# Designing a minibinder against the DNA polymerase V autoproteolytic subunit

The target was the translesion error-prone DNA polymerase V autoproteolytic subunit from Pseudomonadota.

Target sequence: MLARHIPDPPTLIGPIGVFTARSLPMLAMRAACGFPSPAEDFFREDDRLDLNEKLIANPPATFFAWADCGGSMVDYGIHDGDLLIVDRSINPRPGHTVLVLWEGGYTVKRLAVHANRFILLASKGHPAIVVPDDIELDVWGVVRSNVHFHV

Starting binder sequence: SSREERRRNFLFQMLINFYLLLEETGDFKKAKKLVNKYIEKQADYLIKIYKVSKEEFEILFKKFQKYLDLMEKGGLSDDIEDQIDEILAI

Backbone model:
């Protein structure tokens, strides 16, 4: 009943040469999220954004996946329908969010270590998985970033 | 893995999940109730993952519950490996 939170397969990004860099302007202002305040229009003259440079550190090792976690990762900023940017060249370490193969399916967890044991954390209300000593943890890749779509 | 390693892994995960619930709720009695509910509801899964028999599950879970009652009264170890030793000795 609960085994429906497996992410979709990653989407392979081709070699860097198939993507055209776009230099886009970046706003200098910071949006207020508390009390309403007037927006201030500050444009830094040389602030430009290329999303490929920002989001993709190692293109041959970078893959995309759709998050379908059933809310289990919301405390870590990942919501269902998010695009996950997964980098297979990053060595997984505690504090990383990882795409792991667990019980025959892919799942997204926060990696932790306690008393020399790997622990796979989820959000409040979702139990942590303590990896048994006799299982080698199969981390497919590190989730470097995610994109949440509001529209 | 040996039977003893499997018993220790099983107890370790119960303690970790208890401490996470204790941090989340700030309430020992609530954390105790929640972790017991989790272990009861997920018994088949936990038996499979940690490779303990149904009989061992029942024995270890009962010891764990008793240990939480003792911990609530104080005077027990704060090291998880020592806590596992103490649970097994019950």
């Amino acid at each position: 009943m609960l085994a429906r939170h497996i992410p979709d397969p990653p989407t392979l990004i081709g070699p860097i040469g198939v993507f055209t860099a776009r230099s886009l302007p970046m706003l200098a202002m910071r949006a207020a999220c508390g009390f309403p305040s007037p927006a201030e229009d500050f444009f830094r003259e040389d602030d430009r954004l290329d999303l490929n440079e920002k989001l993709i550190a190692n293109p041959p090792a970078t893959f995309f996946a759709w998050a379908d976690c059933g809310g289990s990762m919301v405390d870590y900023g990942i919501h269902d329908g998010d695009l996950l940017i997964v980098d297979r060249s990053i060595n997984p370490r505690p504090g990383h969010t990882v795409l792991v193969l667990w019980e025959g399916g892919y799942t997204v967890k926060r990696l932790a270590v306690h008393a020399n044991r790997f622990i796979l954390l989820a959000s409040k209300g979702h139990p942590a998985i303590v990896v048994p000593d006799d299982i080698e943890l199969d981390v497919w890749g590190v989730v470097r970033s995610n994109v949440h779509f509001h529209v | 893995s040996s039977r003893e390693e499997r018993r220790r892994n099983f107890l370790f995960q119960m303690l970790i999940n208890f401490y996470l619930l204790l941090e989340e709720t700030g309430d020992f009695k609530k954390a105790k109730k929640l972790v017991n509910k989790y272990i009861e509801k997920q018994a088949d899964y936990l038996i499979k993952i940690y490779k303990v028999s149904k009989e061992e599950f029942e024995i270890l879970f009962k010891k764990f519950q008793k240990y939480l009652d003792l911990m609530e009264k104080g005077g027990l170890s704060d090291d998880i490996e020592d806590q596992i030793d103490e649970i097994l000795a019950i």

All structures and binding effects described here were predicted by computation, not measured.

## 1. Position 50, Y to M

With Y to M at position 50, the binder was predicted to underperform the starting design, which remained the template. Y50, on helix 2, had rested against target P132 and hydrogen-bonded to the backbone of target V130. Methionine kept the proline contact but lost the bond. Binder Q13 picked up backbone bonds to target A128 and V130, but these apparently could not make up for the missing hydroxyl.

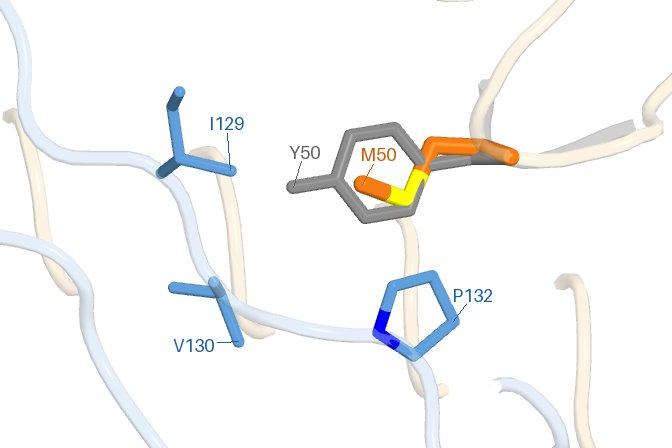
Y to M at position 50, with the old side chain in gray, the new one in orange and target I129, V130 and P132 in blue. Here and below, any dashes link polar atoms that lie close in one sampled model; the text goes by what most predictions agree on, which may be fewer bonds.

## 2. Position 8, R to K

Predicted binding after R to K at position 8 was essentially unchanged, and the template was kept. R8, on helix 1, sat close to the like charge of target R117, whereas lysine made no lasting contact with the target. Separating the charges brought no evident gain, so their proximity probably cost little.

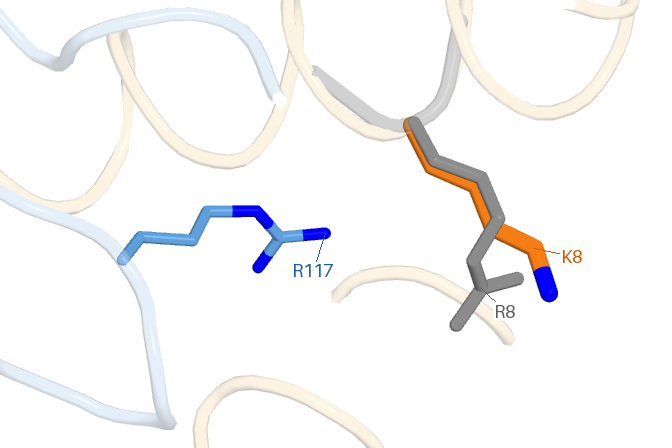
R to K at position 8, shown with target R117.

## 3. Position 81, E to Q

As far as predicted binding went, E to Q at position 81 was detrimental. E81 reached from helix 4 to form a salt bridge with target R117, and glutamine found no stable partner on the target. Since the two side chains are nearly the same size, the negative charge was most likely what mattered.

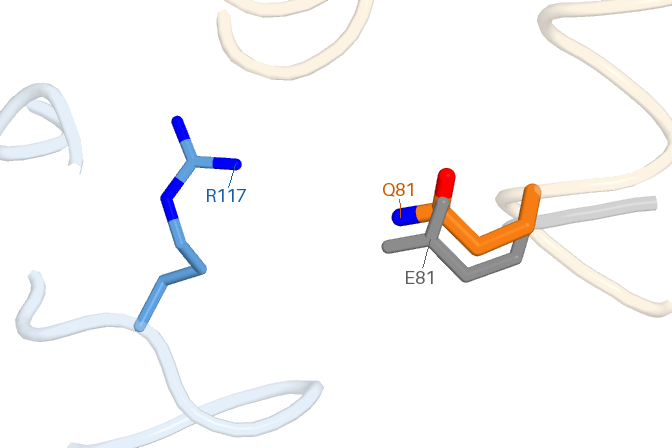
E to Q at position 81, shown with target R117.

## 4. Position 8, R to E

The variant with R to E at position 8 was predicted to fall behind the template. An acid here might have paired with target R117, but E8 only grazed it. Meanwhile, binder I16 lost its packing against target H114, and binder E5 came near the like charge of target D133. The reversal seemed to disturb the surrounding contacts without earning a salt bridge in return.

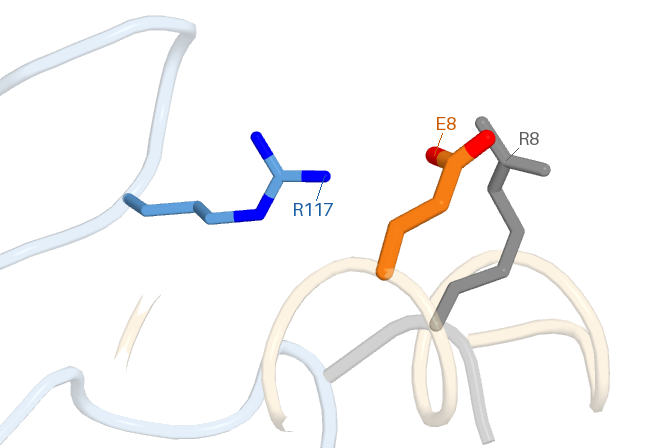
R to E at position 8, shown with target R117.

## 5. Position 5, E to R

Modelled binding improved after E to R at position 5, and this variant became the template. E5, early in helix 1, had made no persistent target contact. Arginine lay against target D133 and formed salt bridges with both it and D134, a natural match for this acidic loop. Binder N9 also gained packing against target P132. Together these changes appeared to outweigh the loss of contact between binder S1 and target D134.

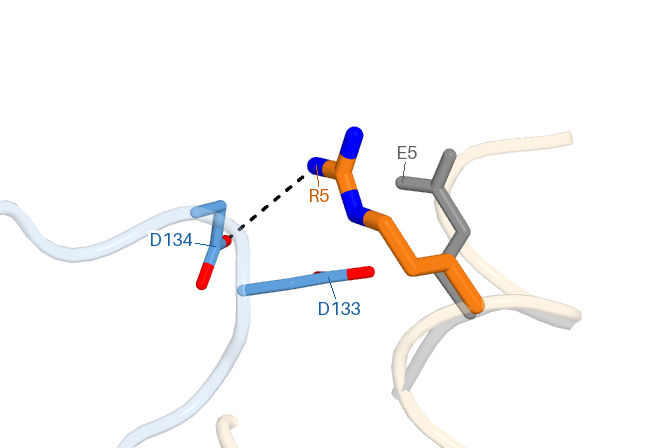
E to R at position 5, shown with target D133 and D134.

## 6. Position 24, E to F

For binding to the target, E to F at position 24 was computed to be harmful. In the template, this helix 1 glutamate leaned on target K124 and hydrogen-bonded to the backbone of target G125. Phenylalanine packed against both residues but could not make the bond, suggesting that this loop was better served by a polar partner than by added hydrophobic surface.

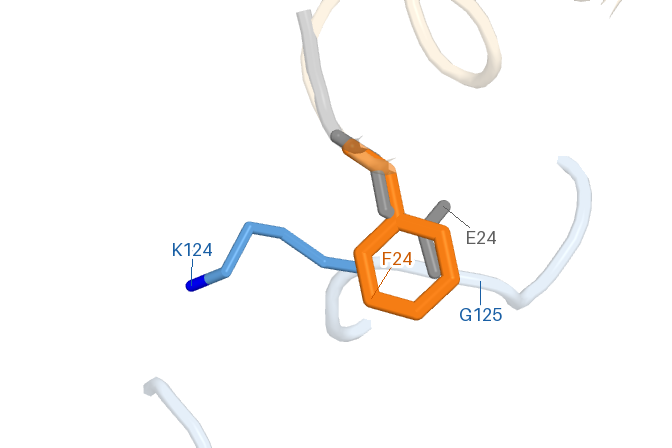
E to F at position 24, shown with target K124 and G125.

## 7. Position 9, N to Q

With N to Q at position 9, the binder did worse than the template in the predictions. N9, on helix 1, had hydrogen-bonded to both target R117 and D133 while touching P132. Glutamine packed against target P132 and D133 and bonded to the D133 backbone, but let go of R117. The shorter amide was presumably better sized to link the two charged residues.

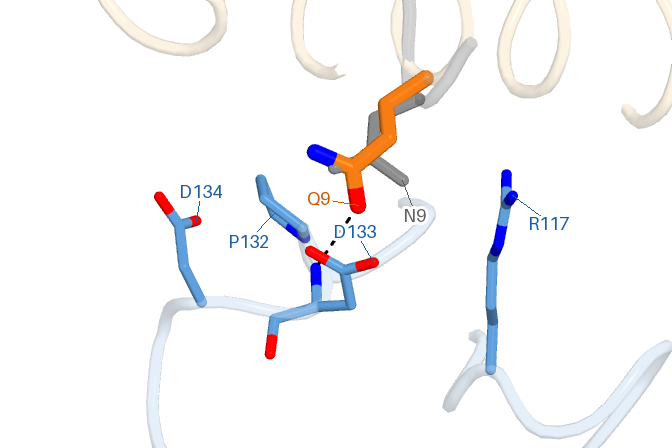
N to Q at position 9, shown with target R117, P132, D133 and D134.

## 8. Position 45, Y to F

Predicted binding was reduced after Y to F at position 45. Y45, on helix 2, had hydrogen-bonded to target W102 and lain against target E103. Without its hydroxyl, the ring only brushed target W102 and I129. Binder I49 also lost contact with target P132, and binder E24 its bond to target G125. The hydroxyl probably helped seat the ring as well as supplying a bond.

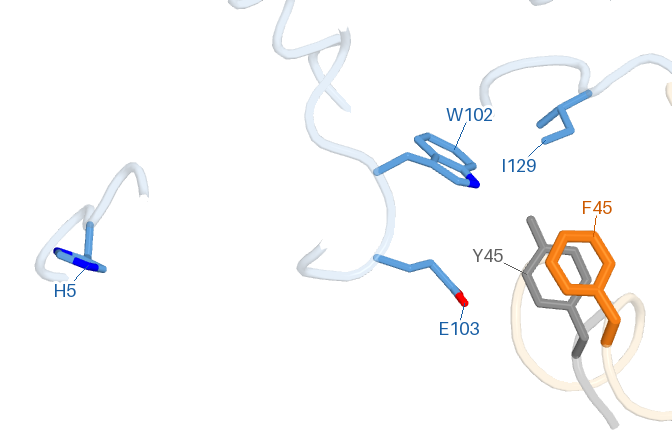
Y to F at position 45, shown with target H5, W102, E103 and I129.

## 9. Position 17, N to Q

In terms of computed binding, N to Q at position 17 was neutral, and it was not carried forward. Either amide on helix 1 could rest on target P127 and hydrogen-bond to the backbone of target A128. Some contacts shifted elsewhere, but, unlike at position 9, the longer side chain kept its partners, which may be why it was tolerated.

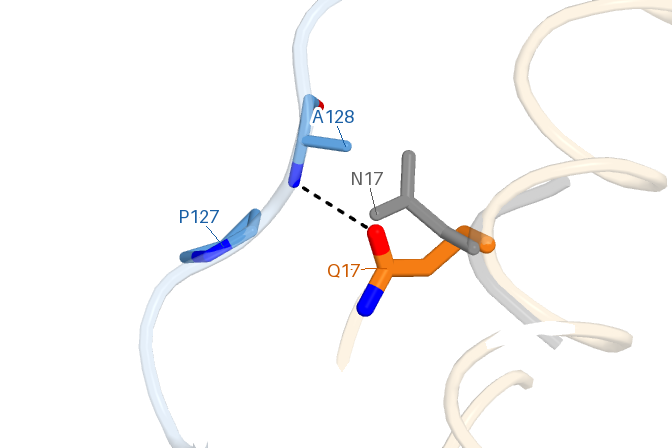
N to Q at position 17, shown with target P127 and A128.

## 10. Position 45, Y to T

The binder carrying Y to T at position 45 was predicted to underperform the template. Threonine, being much shorter, kept neither the bond to target W102 nor the packing against target E103, and binder I49 came away from target W102 and P132. Taken with the phenylalanine variant, this suggested that the site needed both the ring's reach and the hydroxyl at its tip.

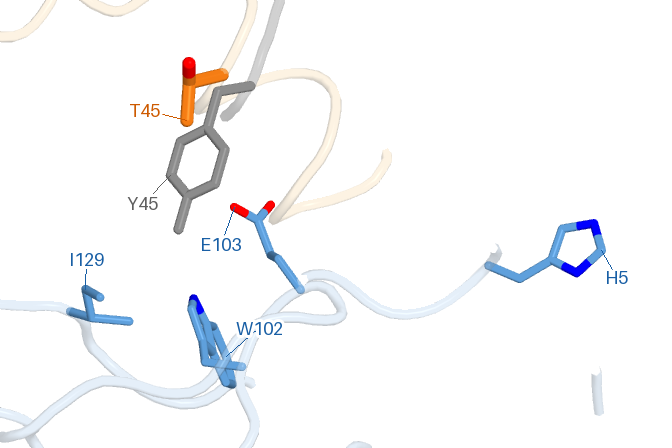
Y to T at position 45, shown with target H5, W102, E103 and I129.

## 11. Position 38, Y to L

Binding was expected to weaken after Y to L at position 38. Both side chains reached from helix 2 to target P127, so the contacts alone did not explain the result. Aromatic rings often stack favorably on proline, and leucine may have made a poorer version of the same contact.

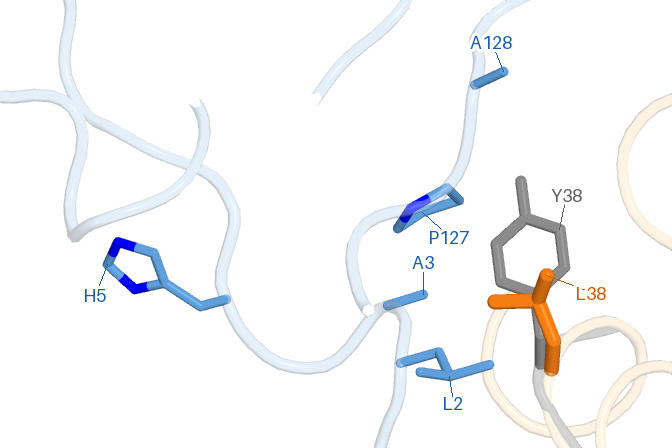
Y to L at position 38, shown with target L2, A3, H5, P127 and A128.

## 12. Position 48, K to Y

As far as modelled binding went, K to Y at position 48 was neutral, so the template kept its lysine. K48, on helix 2, had formed a salt bridge with target E103, which tyrosine merely skimmed. This bridge seemed more dispensable than the one between binder E81 and target R117.

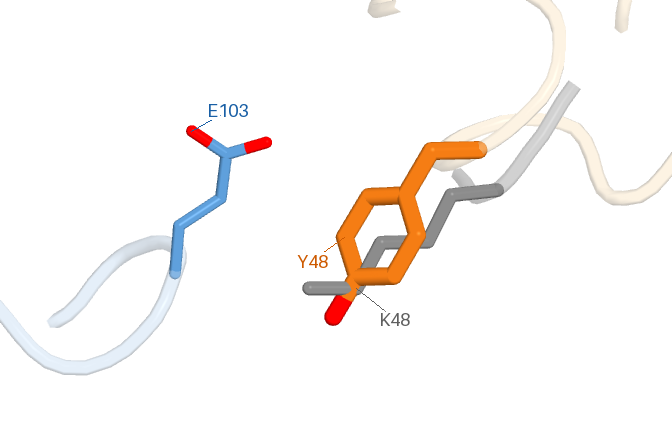
K to Y at position 48, shown with target E103.

## 13. Position 80, I to S

With I to S at position 80, the binder was predicted to perform like the template, and the mutation was not kept. I80, on helix 4, had made only glancing contact with target H114 and A115. Serine hydrogen-bonded to that histidine, but a bond at the margin of an interface competes with water, which may explain the lack of gain.

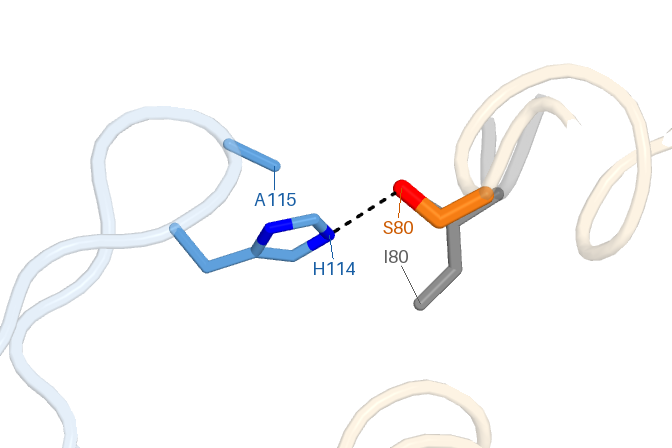
I to S at position 80, shown with target H114 and A115.

## 14. Position 49, I to L

Predicted binding improved after I to L at position 49, and L49 joined R5 in the template. On helix 2, isoleucine had touched target W102, E103 and P132. Leucine kept the tryptophan and proline but left the glutamate, which gained a hydrogen bond from binder Y45, while binder N9 lost its packing against target P132. Moving the branch point outward may have suited the nonpolar rings and left room for the new bond.

Binder Q13 also bonded to the backbone of target A128 and V130. It had done so in neutral and poorer variants too, so this was unlikely to explain the gain by itself.

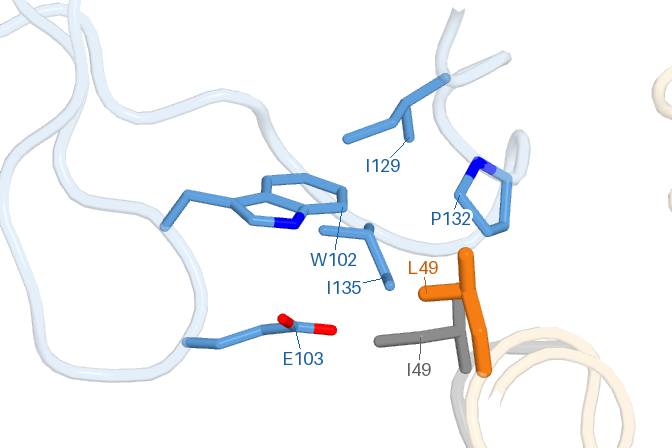
I to L at position 49, shown with target W102, E103, I129, P132 and I135.

## 15. Position 6, R to H

For binding to the target, R to H at position 6 was computed to be beneficial, and it was kept. R6, on helix 1, had no regular contact with the target, and histidine only brushed target D134. So light a touch did not readily account for the improvement.

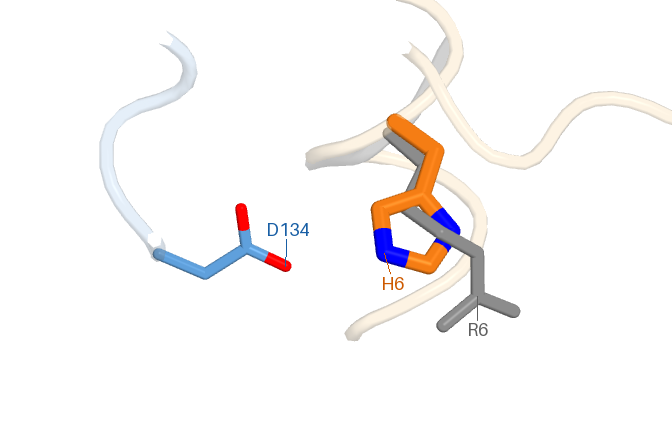
R to H at position 6, shown with target D134.

## The final design and what the target wants

The best design combined E to R at position 5, R to H at position 6 and I to L at position 49. It was predicted to bind far better than the starting design, with a confidently modelled interface.

Final binder sequence: SSRERHRRNFLFQMLINFYLLLEETGDFKKAKKLVNKYIEKQADYLIKLYKVSKEEFEILFKKFQKYLDLMEKGGLSDDIEDQIDEILAI

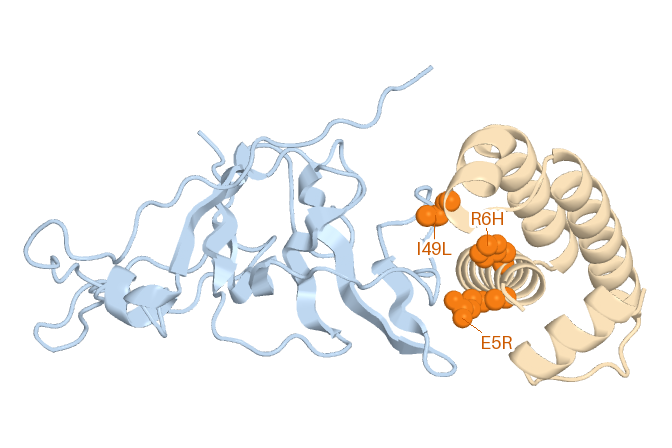
The final complex, with the target in pale blue, the binder in pale orange and the side chains that differ from the start as orange spheres.

The predictions favored a nonpolar center supported by well-placed hydrogen bonds. Binder F12 and I16, which were never mutated, covered the target surface around H114 and V130, and leucine at position 49 was preferred against target W102 and P132. Tyrosine beat the alternatives tried at positions 38, 45 and 50, where it met target P127, W102 and the V130 backbone, respectively. Binder Q13 and either amide at position 17 engaged the target backbone, while position 9 did better with the shorter asparagine.

Around that center, the predictions favored arginine at position 5 facing the target's acidic D133 and D134, glutamate at position 81 facing target R117 and, for unclear reasons, histidine at position 6. Positions 48 and 80 tolerated the mutations tried. The changes to avoid, by these predictions, were replacing the interface tyrosines, lengthening binder N9, neutralizing binder E81, and placing glutamate at position 8 or phenylalanine at position 24.